Student: The target is pyruvate kinase, with this sequence: MLAIVDRLEEGYVVIELDGDMVDVPKKEVAGDVKAGDVVEKVDGIWRTNKEETKKRTAKIKQLMDEVWED

The starting nanobody, numbered sequentially along its chain, is: QVQLVESGGGPVEAGGSLRLSCAASGRTSSNILMAWFRQAPGKEREFLSVLHWALGITSIADSVKGRFTMSRDPAKITVYLQMNGLKPEDTAVYYCAATLFSEYFTRKSLFEYLDWGQGTQVTVSS

Here is the predicted structure of the unmutated complex.
């Protein structure tokens, strides 16, 4: 199950999971997770999925280039 | 709604540089798209650049590529437009715009959901 990191707060990380914003305690999130990462829960810890993050980043870049192009 | 405050405009001589800033507040997200536009007197509003704040990726219009660079502050939801080699034809009101990103964005729906700042005047004298 994949989620998207919305933002990091003091003590918790907000993720988008199945369209819902969910607060997750920072102790359950790997220390190198960043906003915009695609994350998955592995042995109780949310960790960045690097392949899915690259795919999402490339898709967003394409949309940005296409949406603003006249 | 996202509240946007631009700053950094003003008079500048041709060939000079300016850095515009835009700070976002209110209902925000690290997945915010932030953009710069400009509007010269009697002309339509012109897209300049857009940045996805969380990912740090940008797209920039061909007309200003090489002279203008968009960047972000790593600590807060603030973006910058670095403008170099300014010309009198760069004179315009520069606007910051923003929307929260959606994977279902189309060009039409994106324009319906942009929040706009008040604008900052840039005047390039020869």
């Amino acid at each position: 199950m994949l989620a998207i990191v919305d933002r990091l707060e003091e003590g918790y990380v907000v993720i988008e999971l199945d369209g819902d914003m969910v607060d997750v305690p920072k102790k359950e999130v790997a220390g190198d997770v960043k906003a915009g990462d695609v994350v998955e829960k592995v042995d109780g810890i949310w960790r960045t999925n690097k392949e899915e993050t690259k795919k999402r980043t490339a898709k967003i870049k394409q949309l940005m280039d296409e949406v603003w192009e006249d | 709604q996202v509240q946007l405050v631009e700053s950094g405009g003003g008079p500048v001589e041709a060939g000079g540089s300016l850095r515009l800033s835009c700070a976002a507040s209110g209902r925000t997200s690290s997945n915010i798209l932030m953009a710069w536009f400009r509007q010269a007197p009697g002309k339509e509003r012109e897209f300049l650049s857009v940045l996805h704040w969380a990912l740090g990726i940008t797209s920039i219009a061909d007309s200003v590529k090489g002279r203008f660079t968009m960047s972000r502050d790593p600590a807060k939801i603030t973006v910058y437009l670095q403008m170099n080699g300014l010309k009198p034809e760069d004179t315009a009101v520069y606007y910051c715009a923003a929307t929260l990103f959606s994977e279902y964005f189309t060009r039409k729906s994106l324009f319906e959901y942009l929040d706009w700042g008040q604008g900052t005047q840039v005047t390039v004298s020869s």

Tutor: All structures and binding outcomes here are computational predictions, and none has been measured.

Student: What do the binder changes Ala54Tyr and Ser59Tyr do in the first trial?

Tutor: They give a predicted loss, so the starting design remains the baseline. In CDR2, Tyr54 still touches target Ala35. Tyr59 reaches target Trp68 but gives up the serine's contact with Met64 and hydrogen bond to Asp65. Neighboring binder residues lose contacts too, suggesting that the bulky rings fit poorly.

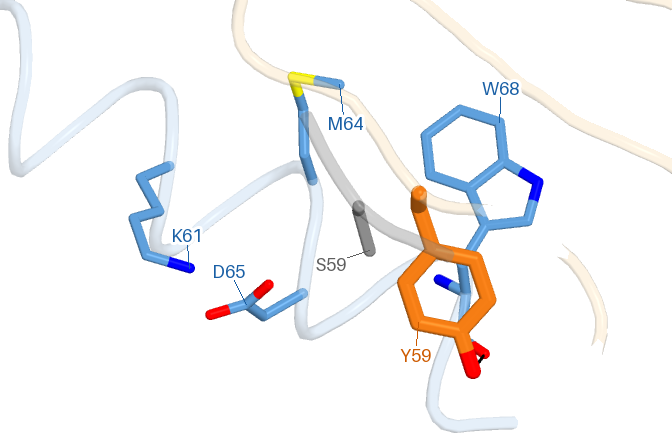
Ser59Tyr is shown near target Met64, Asp65 and Trp68, with the old side chain gray, the new one orange and target residues blue. Dashes in these pictures mark polar contacts in a single prediction; the text counts only contacts that most of the models share.

Student: What about Gly56Asp with Ile57Leu?

Tutor: The pair is predicted to be tolerated, but without a gain it is not kept. Binder position 56 has no stable contact either way. Leu57 loses target Ile60 but still lies against Thr57, Lys61 and Met64, so a similar hydrophobic side chain seems to serve on this helix.

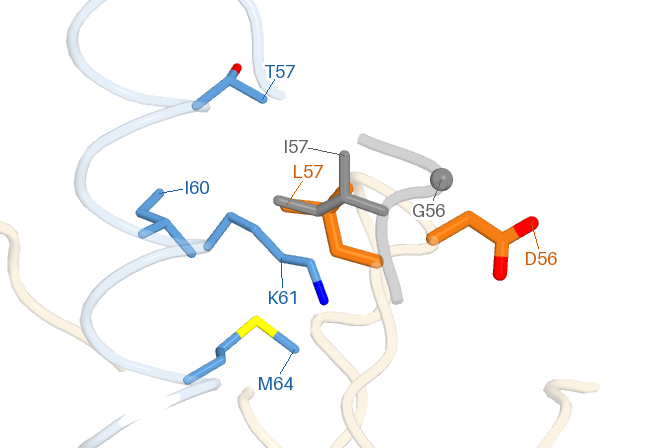
Ile57Leu and Gly56Asp are shown with target Thr57, Ile60, Lys61 and Met64.

Student: And Leu110Glu, in CDR3?

Tutor: That comes out behind in the prediction and is dropped. Leucine rests against target Val67 and Trp68, whereas glutamate finds no lasting partner. The binder shifts, and its framework residues Phe37 and Phe47 leave Trp68. A charge probably suits this hydrophobic patch poorly.

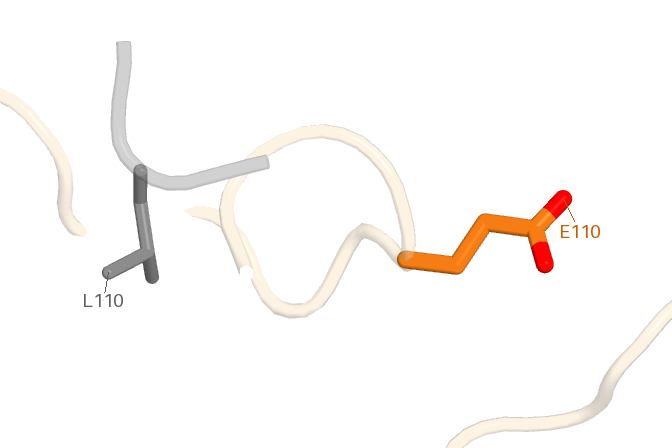
Leu110Glu is shown with the old binder overlaid on the new pose and no target residue near enough to draw.

Student: How does Asn31Trp fare, in CDR1?

Tutor: The predicted loss is large. Asparagine hydrogen-bonds to target Arg56 and the backbone of Val5. Tryptophan keeps the Val5 bond, adds one to Asp6 and touches Ile4, Gly36 and Arg56, but loses the Arg56 bond. Despite the extra contact, this spot may need something small and polar, and Asn31 stays.

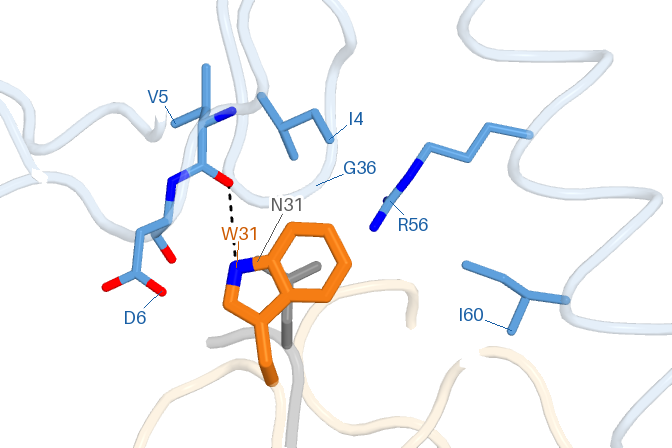
Asn31Trp is shown among target Ile4, Val5, Asp6, Gly36 and Arg56.

Student: What happens with Leu51Ile and Leu55Ile?

Tutor: The binder is less likely to bind, by the model, so both leucines stay. Position 51 only grazes target Met64 either way. Leu55 spans target Gly36, Thr57 and Ile60, while isoleucine keeps just Thr57. Branching nearer the backbone may spoil that fit, though neither change is tested alone.

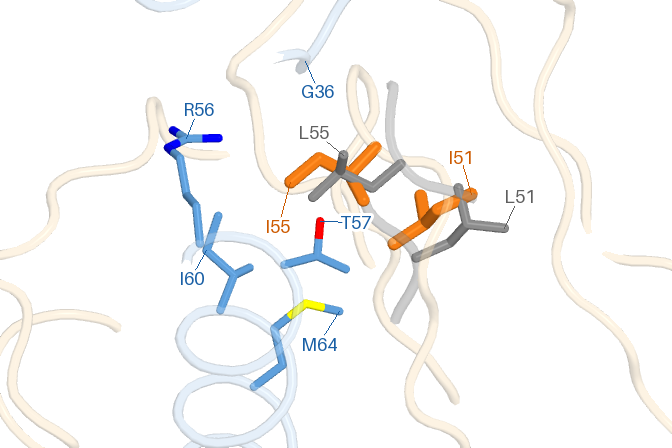
Leu55Ile and Leu51Ile are shown with target Gly36, Thr57, Ile60 and Met64.

Student: And Ser30Tyr together with Leu110Val?

Tutor: The prediction is about level, and the baseline stands. Tyr30 retains a backbone hydrogen bond to target Asp6 and contact with Arg7. Val110 loses hold of target Val67 and Trp68, which suggests that glutamate's earlier trouble lies more in its charge than in the missing leucine contacts.

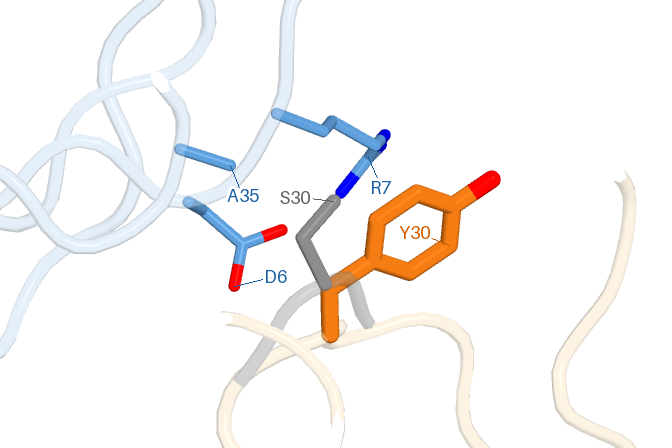
Ser30Tyr is shown beside target Asp6, Arg7 and Ala35.

Student: What does Asn31Asp do?

Tutor: It is predicted to be damaging and is set aside. Aspartate forms a salt bridge with target Arg56, but loses the Val5 backbone bond and sits near the like charge of Glu16. Binder Glu103 also loses its own bridge to Arg56. Asparagine's neutral amide, which can both donate and accept hydrogen bonds, appears the better match.

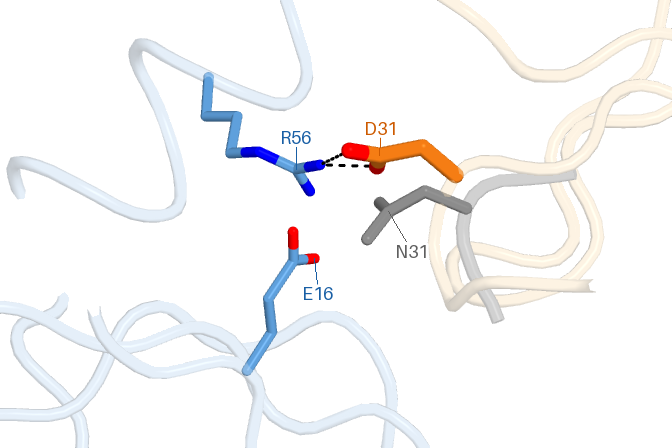
Asn31Asp is shown with target Glu16 and Arg56, with the old binder overlaid on the new pose.

Student: How about Ser29Thr and Phe111Gly?

Tutor: There is little predicted difference, and neither is adopted. Threonine preserves the hydroxyl group and the hydrogen bond to target Asp6. Glycine removes the ring that touches target Trp68, so that contact seems dispensable in this design.

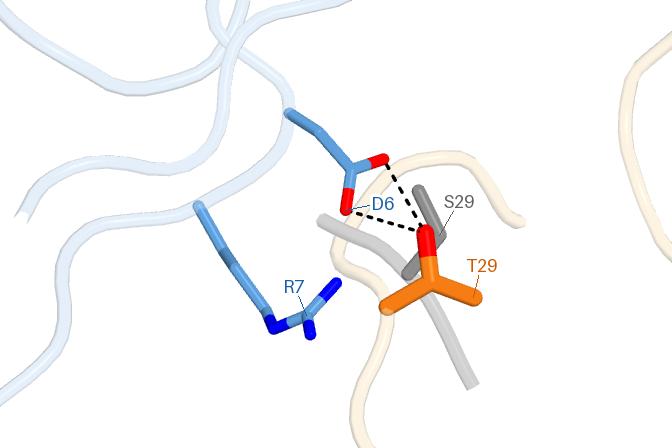
Ser29Thr is shown next to target Asp6 and Arg7.

Student: What follows from Glu103Asp with Arg107Gly?

Tutor: A predicted gain, and this pair enters the baseline. The shorter Asp103 keeps the salt bridge to target Arg56 and nestles against it and Ile4, though near Glu16. Gly107 gives up arginine's bonds to the target's Val67 and Glu69 backbone and its bridge to Asp70. Meanwhile, binder Phe47 gains target Val67 and Phe105 gains Leu63, while Phe37 and Val50 leave Trp68. The binder may settle better along the helix, but neither change can take the credit alone.

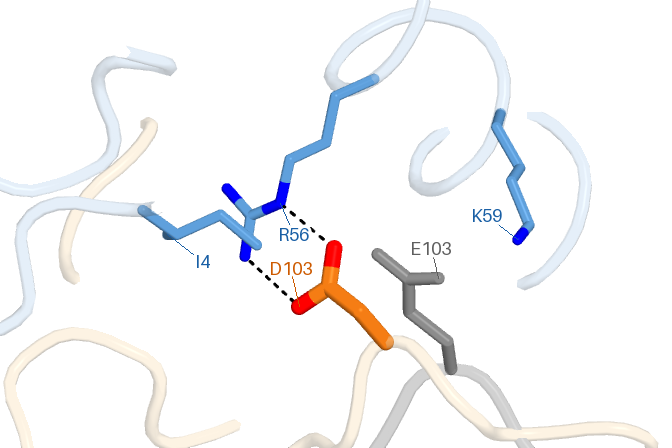
Glu103Asp is shown with target Ile4, Arg56 and Lys59.

Student: On that baseline, what does Ala54Gly do?

Tutor: It comes out behind in the prediction, so alanine stays. Its methyl group meets target Ala35 in a loop, which glycine hardly reaches. That small contact may matter, or glycine may make CDR2 too flexible.

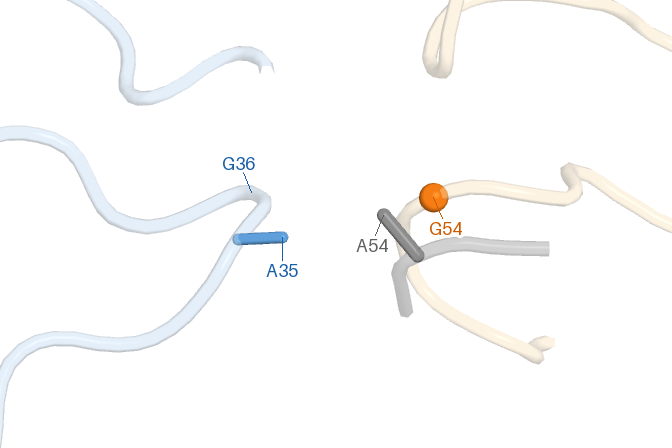
Ala54Gly is shown beside target Ala35 and Gly36.

Student: And Phe105Val?

Tutor: It is predicted to be tolerated, leaving the baseline as it is. The shorter valine loses target Leu63, while binder Tyr104 picks up contacts with Glu16 and Asp18, including a hydrogen bond to the Asp18 backbone. These may offset the loss.

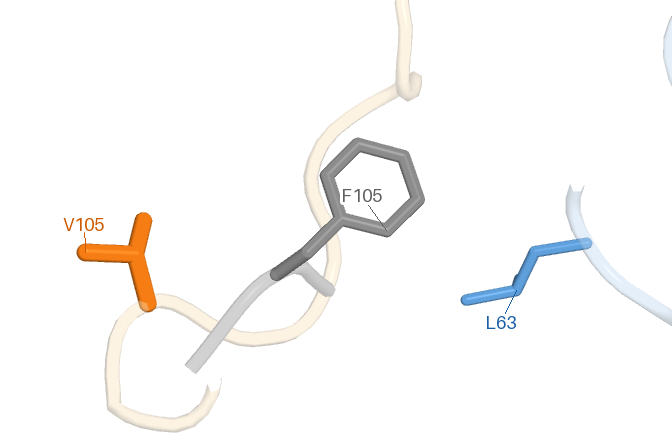
Phe105Val is shown with target Leu63.

Student: What about Ser59Ile with Tyr104Arg?

Tutor: That design is far less likely to bind, by the model, and is discarded. Ile59 still touches target Met64 and Trp68, but cannot make serine's hydrogen bonds to Asp65 and Trp68. Arg104 loses tyrosine's contact and backbone bond with target Gly19. The pose also moves, and binder Asn31 loses its bond to Arg56. Either change could be responsible.

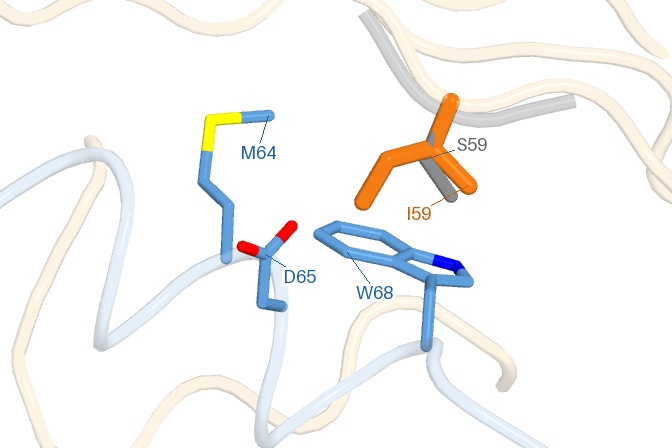
Ser59Ile is shown with target Met64, Asp65 and Trp68, with the old binder overlaid on the new pose.

Student: How do Leu55Ala and Phe111Gly fare together?

Tutor: They bring a large predicted loss and are dropped. In the baseline, Leu55 touches target Gly36 and Thr57, and Phe111 touches Val67. With both trimmed, the model cannot place the binder reliably, so new contacts cannot be read. The earlier tolerance of Phe111Gly points toward Leu55Ala, although the baseline has changed since then.

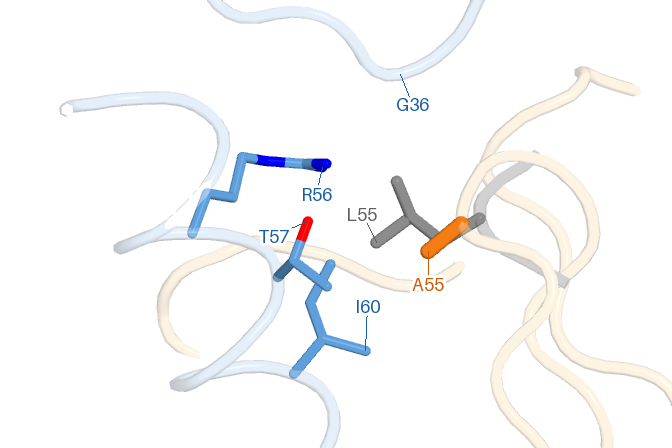
Leu55Ala is shown with target Gly36, Arg56, Thr57 and Ile60.

Student: And Ala54Leu with Tyr104Arg?

Tutor: This pair falls far behind in the prediction and is not kept. Leu54 extends beyond target Ala35 to Asp6 and Gly36, while Arg104 again loses Gly19. The binder moves, breaking the Ser59 bond to target Asp65 and the Asp103 bridge to target Arg56. Tyr104Arg is suspect because both trials containing it fare badly, but crowding at position 54 could contribute.

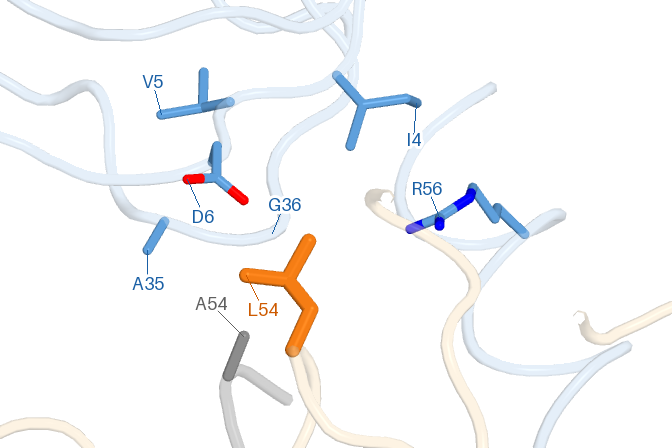
Ala54Leu is shown among target Asp6, Ala35 and Gly36.

Student: What do Ser30Arg and Ser59His do?

Tutor: They are predicted to be damaging, so both serines remain. Arg30 lies against target Asp6, Arg7 and Ala35 but loses the bond to the Asp6 backbone. His59 keeps the Asp65 bond yet loses Met64 and Trp68. Other binder residues gain Trp68, while Phe47 leaves Val67 and Phe105 leaves Leu63. Bonding to Asp65 is apparently not enough by itself.

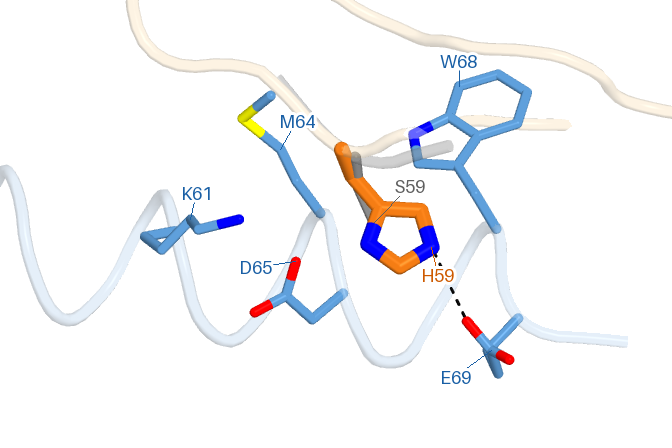
Ser59His is shown near target Met64, Asp65 and Trp68.

Student: What is the outcome for Phe105Met?

Tutor: It comes out ahead in the prediction and joins the baseline. Methionine only brushes target Leu63, where phenylalanine makes firmer contact, and binder Asn31 loses its bond to Arg56. The contacts do not explain this gain.

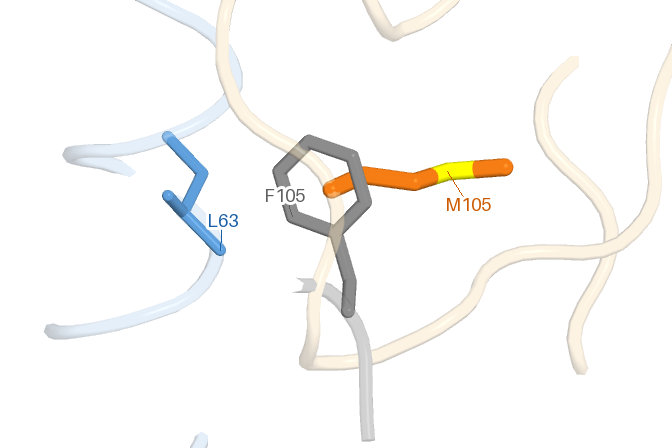
Phe105Met is shown beside target Leu63.

Student: And Thr28Ile with Phe101Glu?

Tutor: This design is more likely to bind, by the model, and both changes are kept. Position 28 only skims target Arg7 either way. Glu101 gives up the ring's contact with target Leu63, keeps Ile60 and takes over the Arg56 salt bridge from Asp103. Binder Asn31 regains its Arg56 bond and Tyr104 bonds to the Leu63 backbone, though Leu55 leaves Thr57. Glutamate plausibly suits a spot bordered by both a positive charge and a hydrophobic side chain, but its effect is not isolated.

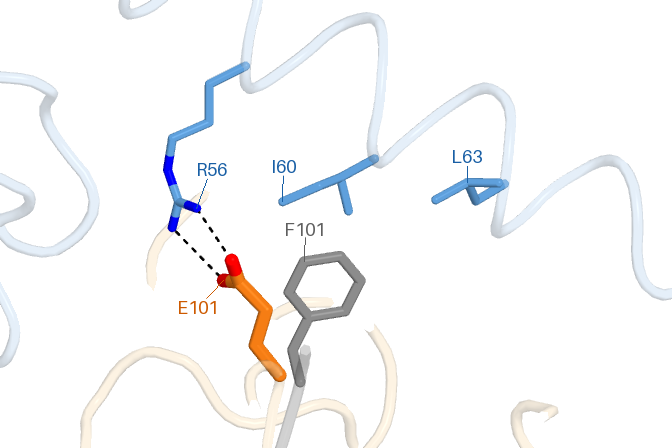
Phe101Glu is shown with target Arg56, Ile60 and Leu63.

Student: Which design is best overall?

Tutor: The one carrying Thr28Ile, Phe101Glu, Glu103Asp, Phe105Met and Arg107Gly. It is far ahead of the start in the prediction, with a confidently modelled interface. Its sequence is: QVQLVESGGGPVEAGGSLRLSCAASGRISSNILMAWFRQAPGKEREFLSVLHWALGITSIADSVKGRFTMSRDPAKITVYLQMNGLKPEDTAVYYCAATLESDYMTGKSLFEYLDWGQGTQVTVSS

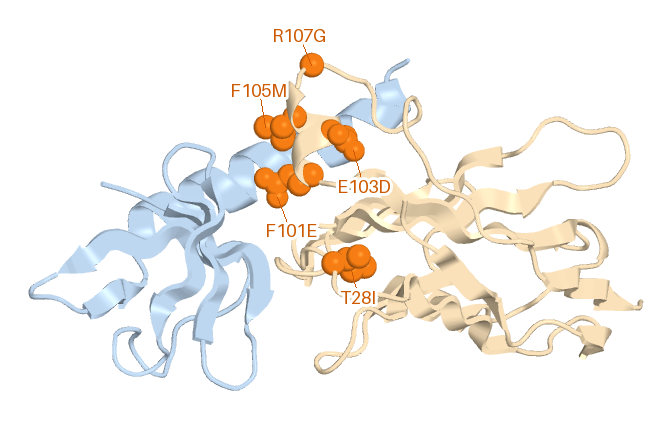
The final complex is shown with the target pale blue, the binder pale orange and the changed side chains as orange spheres.

Student: So what does this target want from a binder?

Tutor: The predictions favor hydrophobic cover along the target helix at Ile60, Leu63, Met64, Val67 and Trp68. Binder Leu33, Phe47, Val50, His52, Leu55, Ile57, Tyr104 and Met105 supply much of it. Positions 110 and 111 can shrink in some settings, but a negative charge at 110 is disfavored.

Around that surface, they favor well-placed polar groups. Target Arg56 takes an acidic partner from CDR3, here Glu101, and the neutral amide of Asn31, which also bonds to the Val5 backbone. Target Asp6 pairs with a hydroxyl at binder position 29 and the backbone at 30, and target Asp65 with the small Ser59.

They also favor keeping Ala54, Leu55, Ser59 and Tyr104, although the evidence for the last three comes only from paired changes. Avoid tryptophan or aspartate at 31 and glycine at 54, and be wary of bulk at 54 or 59 and arginine at 104. On this target, adding contacts does not reliably bring a predicted gain.